# Minibinder mutants against an archaeal NikR domain

The target was an archaeal protein containing the nickel-binding C-terminal domain of the transcription factor NikR.

Target sequence: MPVVSISLTEKNLKTLDMLQRAYGLTGRSEAVRTCIRSAEAEVRERDALQGDIEGVLITIHQSDDTNGNRHEYQEIITTQVHSHLKNGKCLDVFLIRGPAKVFKMMLTELQGSEHMEYVNFIQS

Starting binder: GDDDDEEIEMTILLAEIAVYALRNGMPDDELEEMVEDMRELLDDDDDVEEVLEKLRELYRRVRRRREEKNS

Computed backbone of the complex, before any changes:
């Protein structure tokens, strides 16, 4: 079993400890392995999207720097609600309709953002 | 945290309303109206519990309207 060293933020560590308790896990390593399995499942679900899709994408991010929407994604965004939450975060609700290929590109870009805290897509 | 839990609950409720509307064939003009109602609720100065209750009321109105049109 390989051993690696990873740097985590204080917030990352607090969240990992919360997840360990919530899942009843014995240690941080098991919590990390559980997170990896969950992330793999999410990527597999995303990659399985095909054809035309319709659904709701919800994002929460820390920065008011949200001008990252590219012209390429405008064709699949039917409506977007952008709101500033009282805790300083930004909430976006996207109504998505269009080719899965374009949506997968959008989702990959959003999930790669350092300031992204929450991404959830629910097909209709 | 408390703030994180309320934020998640709000997000889930918004998703439930929007997904319900899409799955039940709400026309685009009604969808736009519903989304504007959501934006106004989120922009209010109300506390989170009050916003959640208003979103639940919106959900009841959306369900009632769709049930009437489908009957």
């Amino acid at each position: 079993m390989p051993v690696v060293s990873i740097s985590l933020t204080e917030k990352n560590l607090k969240t990992l400890d919360m997840l360990q308790r919530a899942y009843g896990l014995t240690g941080r390593s098991e919590a990390v392995r559980t997170c990896i399995r969950s992330a793999e499942a999410e990527v597999r679900e995303r990659d399985a999207l095909q054809g035309d899709i319709e659904g709701v994408l919800i994002t929460i991010h820390q920065s008011d720097d949200t001008n990252g929407n590219r012209h390429e994604y405008q064709e699949i965004i039917t409506t977007q609600v952008h709101s500033h939450l009282k805790n300083g975060k930004c909430l976006d609700v996207f109504l998505i309709r269009g080719p899965a290929k374009v949506f997968k590109m959008m989702l990959t870009e959003l999930q790669g953002s350092e300031h992204m805290e929450y991404v959830n897509f629910i097909q209709s | 945290g408390d703030d994180d839990d309320e934020e998640i609950e709000m997000t889930i409720l918004l998703a439930e309303i929007a997904v319900y509307a899409l799955r039940n064939g709400m026309p685009d003009d009604e969808l736009e109206e519903m989304v504007e109602d959501m934006r106004e609720l989120l922009d209010d100065d109300d506390d989170v519990e009050e916003v959640l209750e208003k979103l639940r009321e919106l959900y009841r109105r959306v369900r009632r309207r769709r049930e009437e049109k489908n009957s």

All structures and binding outcomes here were predicted computationally, not measured.

## A18→D/D28→Q/L31→Y

The A18→D/D28→Q/L31→Y mutant was predicted to bind worse than the baseline, the best design so far, and was dropped. Binder A18 had packed against target V56, while D28 had formed a salt bridge with target R97 and L31 had grazed it. The mutant had no reliable pose. Burying a charge beside valine and losing the bridge were both plausible costs.

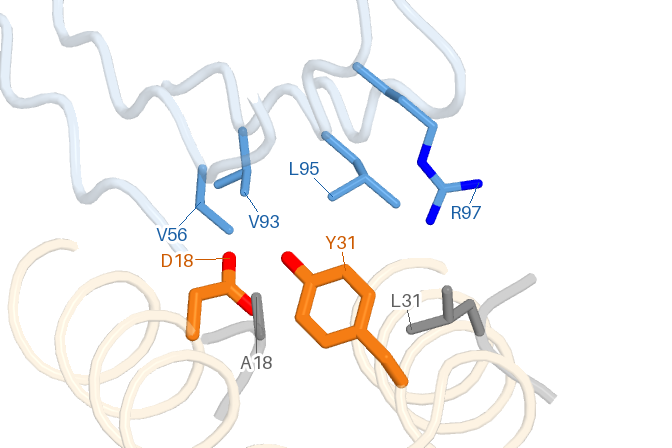
A18→D and L31→Y near target V56, V93, L95 and R97, with old side chains gray, new ones orange and target residues blue. Here and below, any dashes link polar atoms that lie close in one sampled model; only those that persist from model to model count as bonds in the text.

## I8→F

Engineered into the baseline, I8→F tightened predicted binding and was kept. In binder helix 1, I8 had made no lasting target contact, whereas F8 packed against target Y118. The longer aromatic side chain probably reached a surface that isoleucine could not.

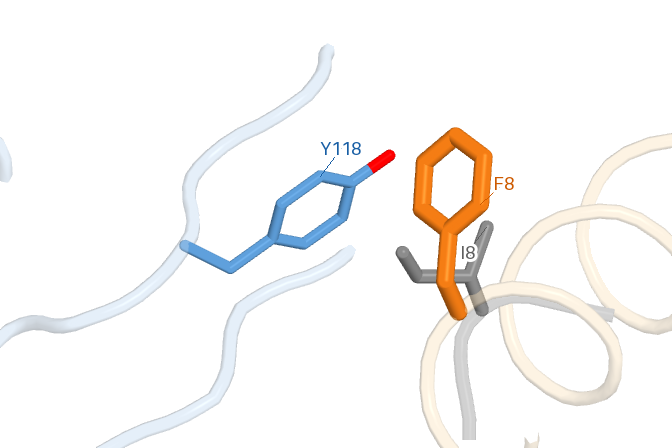
I8→F beside target Y118.

## D44→F

Carrying D44→F, the binder was predicted to bind far worse and was set aside. Loop residue D44 had hydrogen-bonded through its backbone to target K86, and the mutant could not be placed reliably. A backbone contact alone did not explain this, but aspartate may have helped shape the loop.

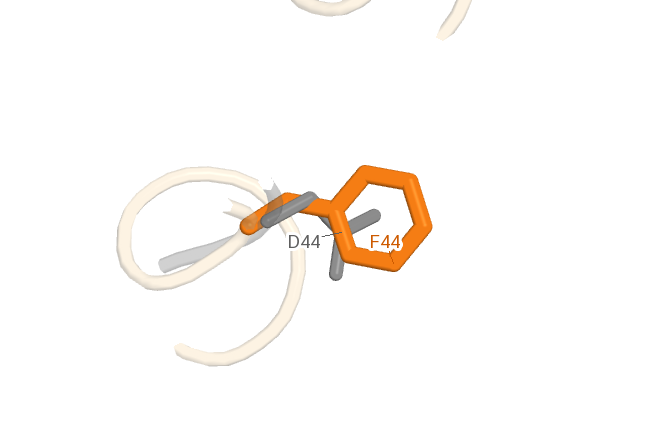
D44→F, with no target residue close enough to be drawn.

## A15→I

The A15→I mutant engaged the target far less strongly in the prediction and was discarded. A15, in helix 1, had rested against target I58, and no dependable pose emerged with isoleucine. Its branching close to the backbone may have fitted this spot poorly.

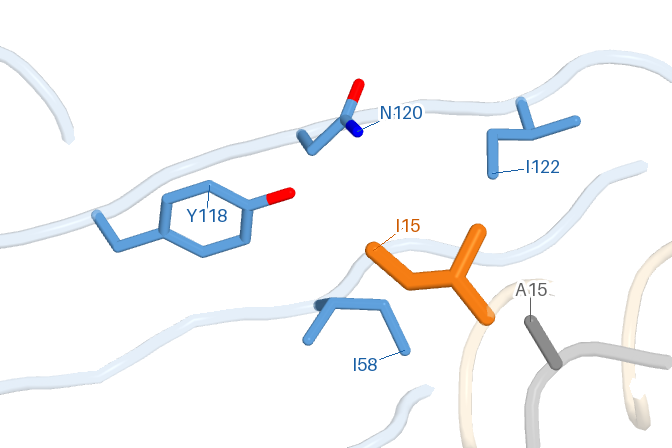
A15→I among target I58, Y118, N120 and I122.

## R39→Q

The predicted outcome for R39→Q was a large gain, making it the baseline. In helix 2, R39 had packed on target V81 and hydrogen-bonded to the backbone of target Q80. Q39 bonded to the backbone of target H82 instead, perhaps because a shorter, neutral amide suited that strand better. Binder T11 and A18 gained packing on target L91 and L95, while D4 and E7 lost their salt bridges to target K89.

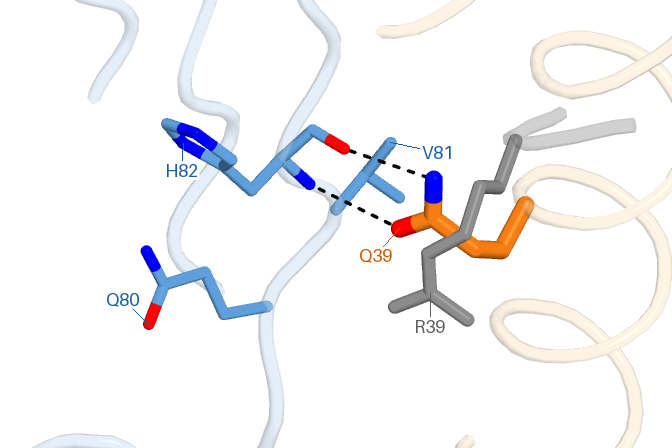
R39→Q beside target Q80, V81 and H82.

## I12→R/L22→Y/L42→N

The I12→R/L22→Y/L42→N mutant was predicted to bind far worse and was dropped. Binder I12 had brushed target Y118, L22 had packed against target E54, G55, L95 and S124, and L42 against target S83. Crowding at 22 or lost packing at 42 could have contributed, but the pose was uncertain and neither was tested alone.

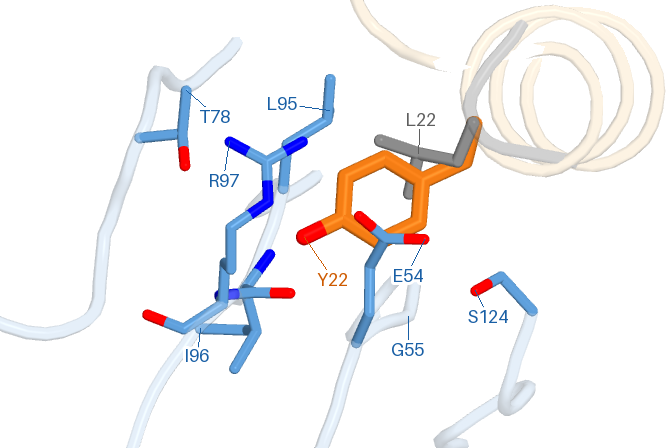
L22→Y laid onto the earlier design's pose, near target E54, G55, L95 and S124.

## D28→E

Introduced into the baseline, D28→E loosened predicted binding and was not kept. The helix 2 aspartate had paired with target R97, but glutamate lay against target T78 instead, and binder A18 lost contact with target L95. The salt bridge apparently depended on length as well as charge.

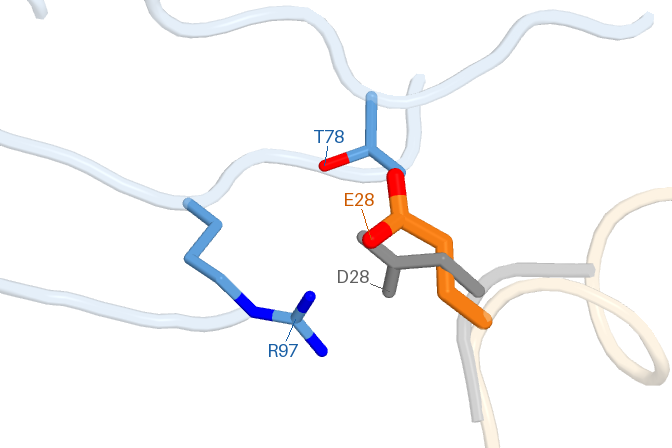
D28→E between target T78 and R97.

## I12→Q/V35→M/K54→R

Carrying I12→Q/V35→M/K54→R, the binder was predicted to bind better and became the baseline. Q12 hydrogen-bonded to target Y118, which I12 had only skimmed. M35 retained valine's packing on target T79, V81 and L95, while position 54, in helix 3, made no lasting contact either way. Binder T11 gained packing on target I58 and Y118, and E7 regained its bridge to target K89, though A18 and M38 lost some packing. No single mutation could be credited.

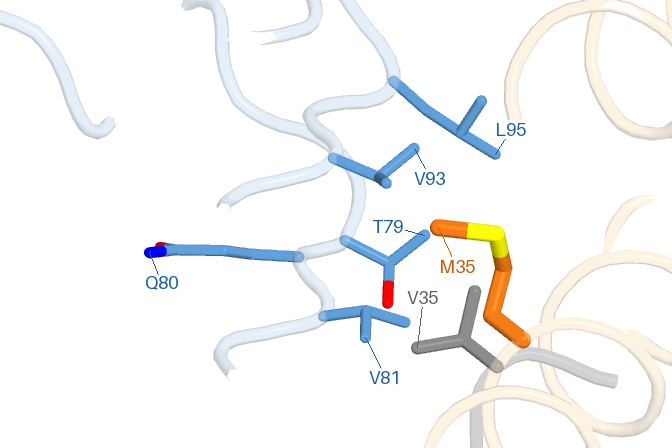
V35→M near target T79, V81 and L95.

## M35→L

The M35→L mutant engaged the target less strongly in the prediction, so methionine stayed. Both side chains packed from helix 2 against target T79, V81 and L95, leaving the difference unexplained by contacts. Flexible, unbranched methionine may have followed the surface more closely.

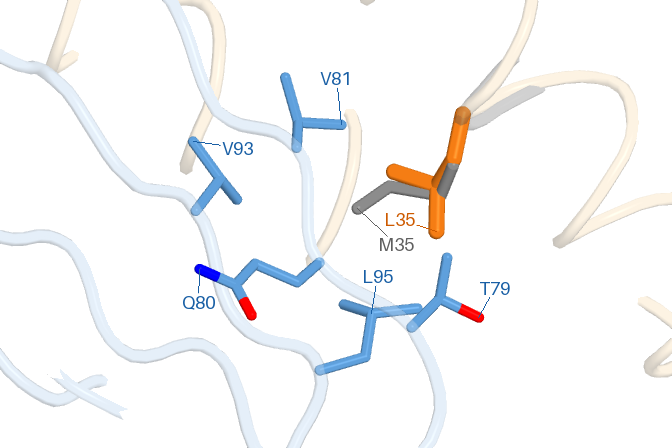
M35→L near target T79, V81 and L95.

## L31→W

The predicted result for L31→W was a loss, and leucine was retained. Both residues packed from helix 2 on target L95, but with tryptophan present, binder M35 traded target L95 for Q80. Binder E7 also approached the like-charged target E117. The bulky ring may have nudged its neighbors out of place.

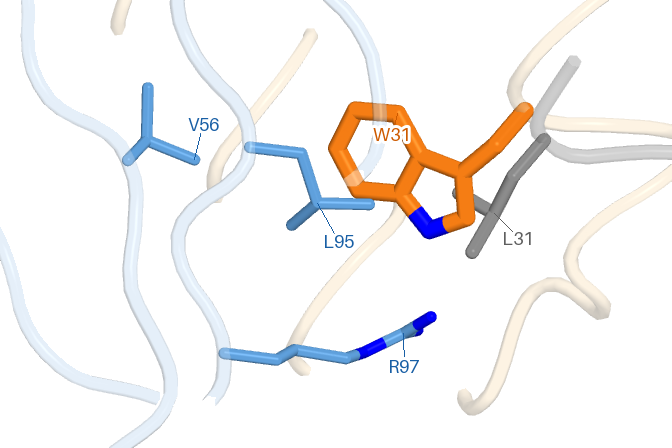
L31→W near target V56, L95 and R97.

## E7→L

The E7→L mutant was predicted to bind about the same, leaving the baseline unchanged. E7, early in helix 1, had packed on target L85, hydrogen-bonded to N87 and bridged to K89. Leucine kept only the packing and added target I60, while binder Q12 lost its bond to target Y118. The exchange suggested that the glutamate's polar contacts were replaceable.

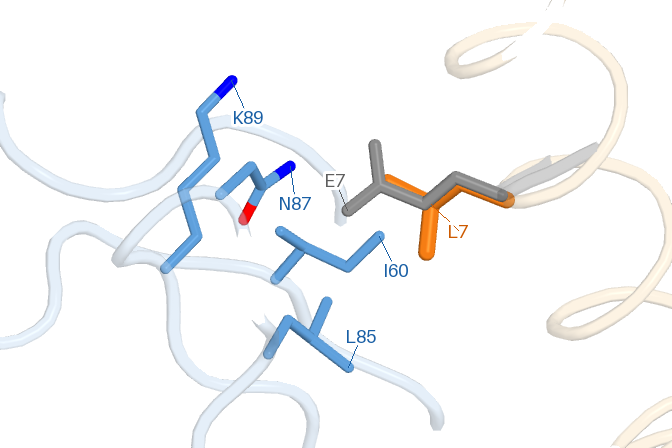
E7→L among target I60, L85, N87 and K89.

## A15→F

Built into the baseline, A15→F roughly preserved predicted binding and was not adopted. Phenylalanine extended alanine's contact with target I58 to V56, Y118, N120 and I122. Possibly offsetting this, binder Q12 lost its bond to target Y118, and E7 left target L85 and neared E117. Since a ring fitted, isoleucine's problem had probably been shape rather than size.

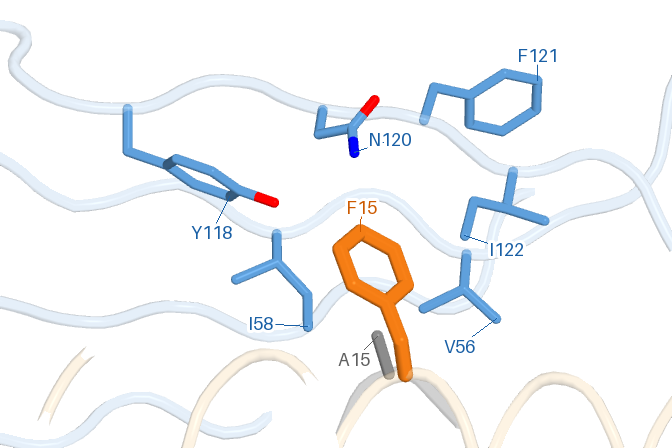
A15→F among target V56, I58, Y118, N120 and I122.

## V19→R/M34→S/D47→S

With V19→R/M34→S/D47→S, the binder was predicted to bind far worse and was discarded. V19, in helix 1, had packed on target V56 and I122. Arginine lost V56 and bonded to the backbone of target Q123, a bond that binder R23 gave up. Positions 34 and 47 had little or no target contact before or after. A charge on the hydrophobic patch was a likely cost, though the serines could have affected the fold.

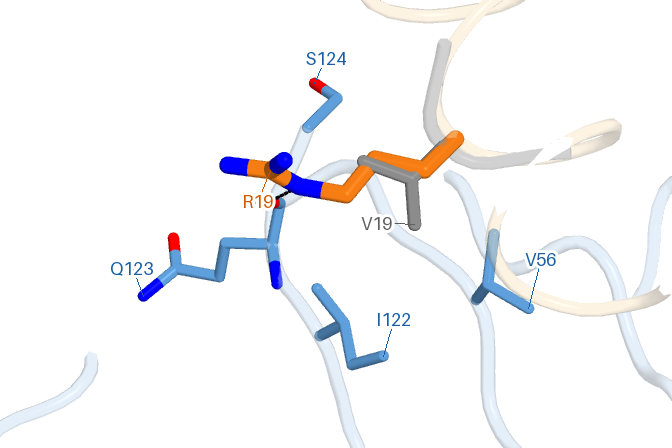
V19→R near target V56, I122, Q123 and S124.

## L14→W/A15→V/D43→N

The L14→W/A15→V/D43→N mutant engaged the target far less strongly in the prediction and was dropped. W14 added target V81 to leucine's V93 contact, V15 added target V56 to I58, and position 43 stayed marginal near target H82. However, binder T11 and Q12 lost target Y118, and E7 lost its salt bridge. Tryptophan's bulk or valine's isoleucine-like branching may have shifted helix 1.

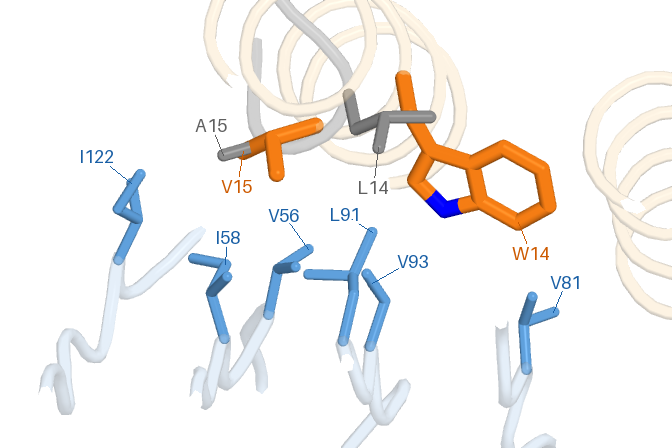
L14→W and A15→V near target V56, I58, V81 and V93.

## Q39→L

For Q39→L, the predicted outcome was a loss, so glutamine stayed. Leucine packed broadly on target V81, H82, S83, L91 and V93, but its side chain could not hydrogen-bond to the H82 backbone. Binder L14, M35 and L42 also lost packing, while D43 and D44 gained hydrogen bonds. A well-placed amide seemed to matter more here than extra hydrophobic contact.

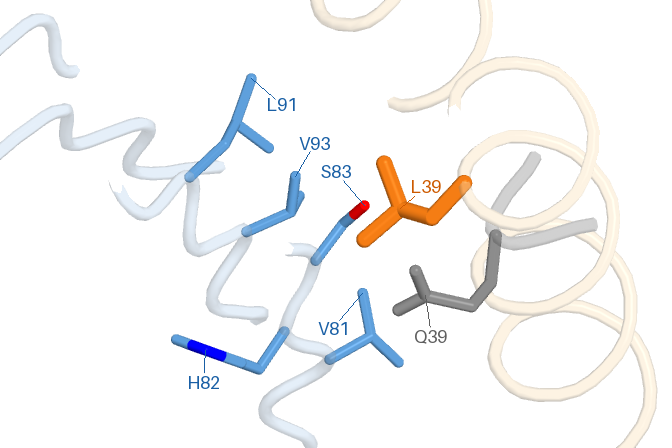
Q39→L near target V81, H82 and S83, with the old binder laid onto the new pose.

## E7→N

The E7→N mutant was predicted to bind much like the baseline, which stood. Asparagine kept the packing on target L85 without the bonds to N87 and K89, and binder T11 lost target Y118. As with leucine, the charge appeared dispensable.

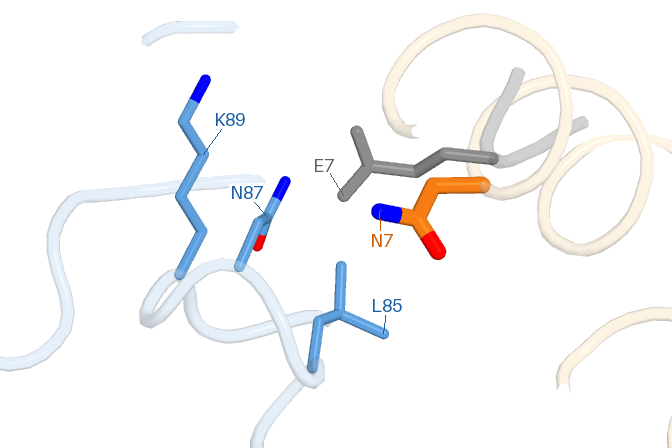
E7→N beside target L85, N87 and K89.

## E7→Y/M10→F/L22→Q

Engineered into the baseline, E7→Y/M10→F/L22→Q weakened predicted binding and was not kept. Y7 packed on target L85 and N87, trading glutamate's polar contacts for a bond to the target K86 backbone. F10 packed on target L85, which methionine had only grazed. Q22 retained leucine's contacts and added a hydrogen bond to target S124. These contacts did not explain the decline.

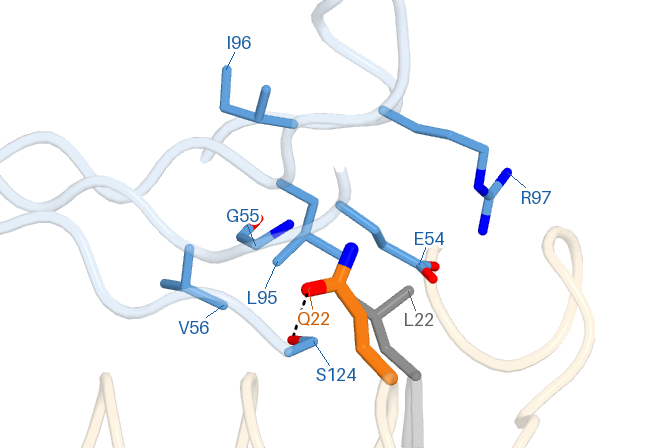
L22→Q near target E54, G55 and S124.

## D28→Y

Carrying D28→Y, the binder was predicted to bind far worse and was set aside. Tyrosine removed the charge that had paired with target R97, and no trustworthy pose remained. Together with the glutamate result, this pointed to a preference for a short acidic side chain.

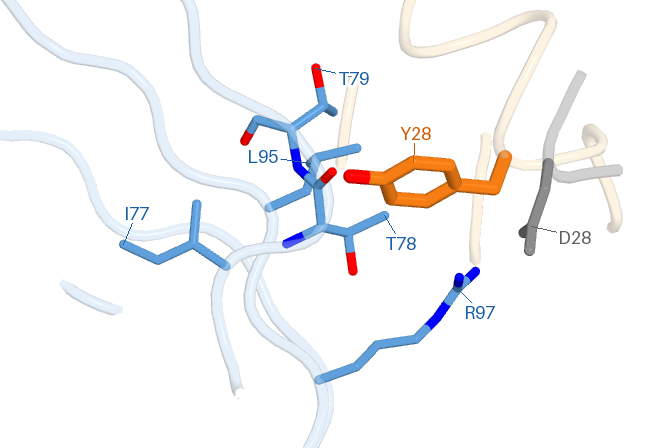
D28→Y laid onto the earlier design's pose, near target T78, L95 and R97.

## Final design and the target's preferences

The best design carried I8→F/I12→Q/V35→M/R39→Q/K54→R. It had a confidently modelled interface and was predicted to bind far better than the start.

Final binder: GDDDDEEFEMTQLLAEIAVYALRNGMPDDELEEMMEDMQELLDDDDDVEEVLERLRELYRRVRRRREEKNS

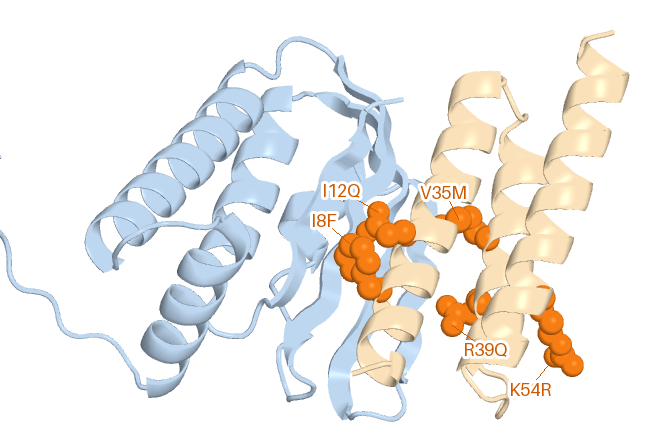
The whole final complex, with the target pale blue, the binder pale orange and side chains differing from the start shown as orange spheres.

The predictions favored two helices laid across the target's largely hydrophobic strands. On helix 1, aromatic F8 and polar Q12 met target Y118, although Q12 was never tested alone. Binder T11, L14, A15, A18, V19 and L22 covered the surface around target V56, I58 and V93, and R23 bonded to the target Q123 backbone. Position 7 tolerated glutamate, leucine or asparagine.

On helix 2, the predictions favored aspartate at 28 for target R97, leucine at 31 and methionine at 35 over target L95, and glutamine at 39 for the target H82 backbone. Binder L42 packed on target S83.

They disfavored isoleucine at 15, glutamate or tyrosine at 28, tryptophan at 31, leucine at 35 or 39, and phenylalanine at loop position 44. Charges at 18 or 19 and valine at 15 also looked unfavorable, but appeared only in combinations. Overall, the predictions favored side chains of fitting length and shape over those that simply touched more of the target.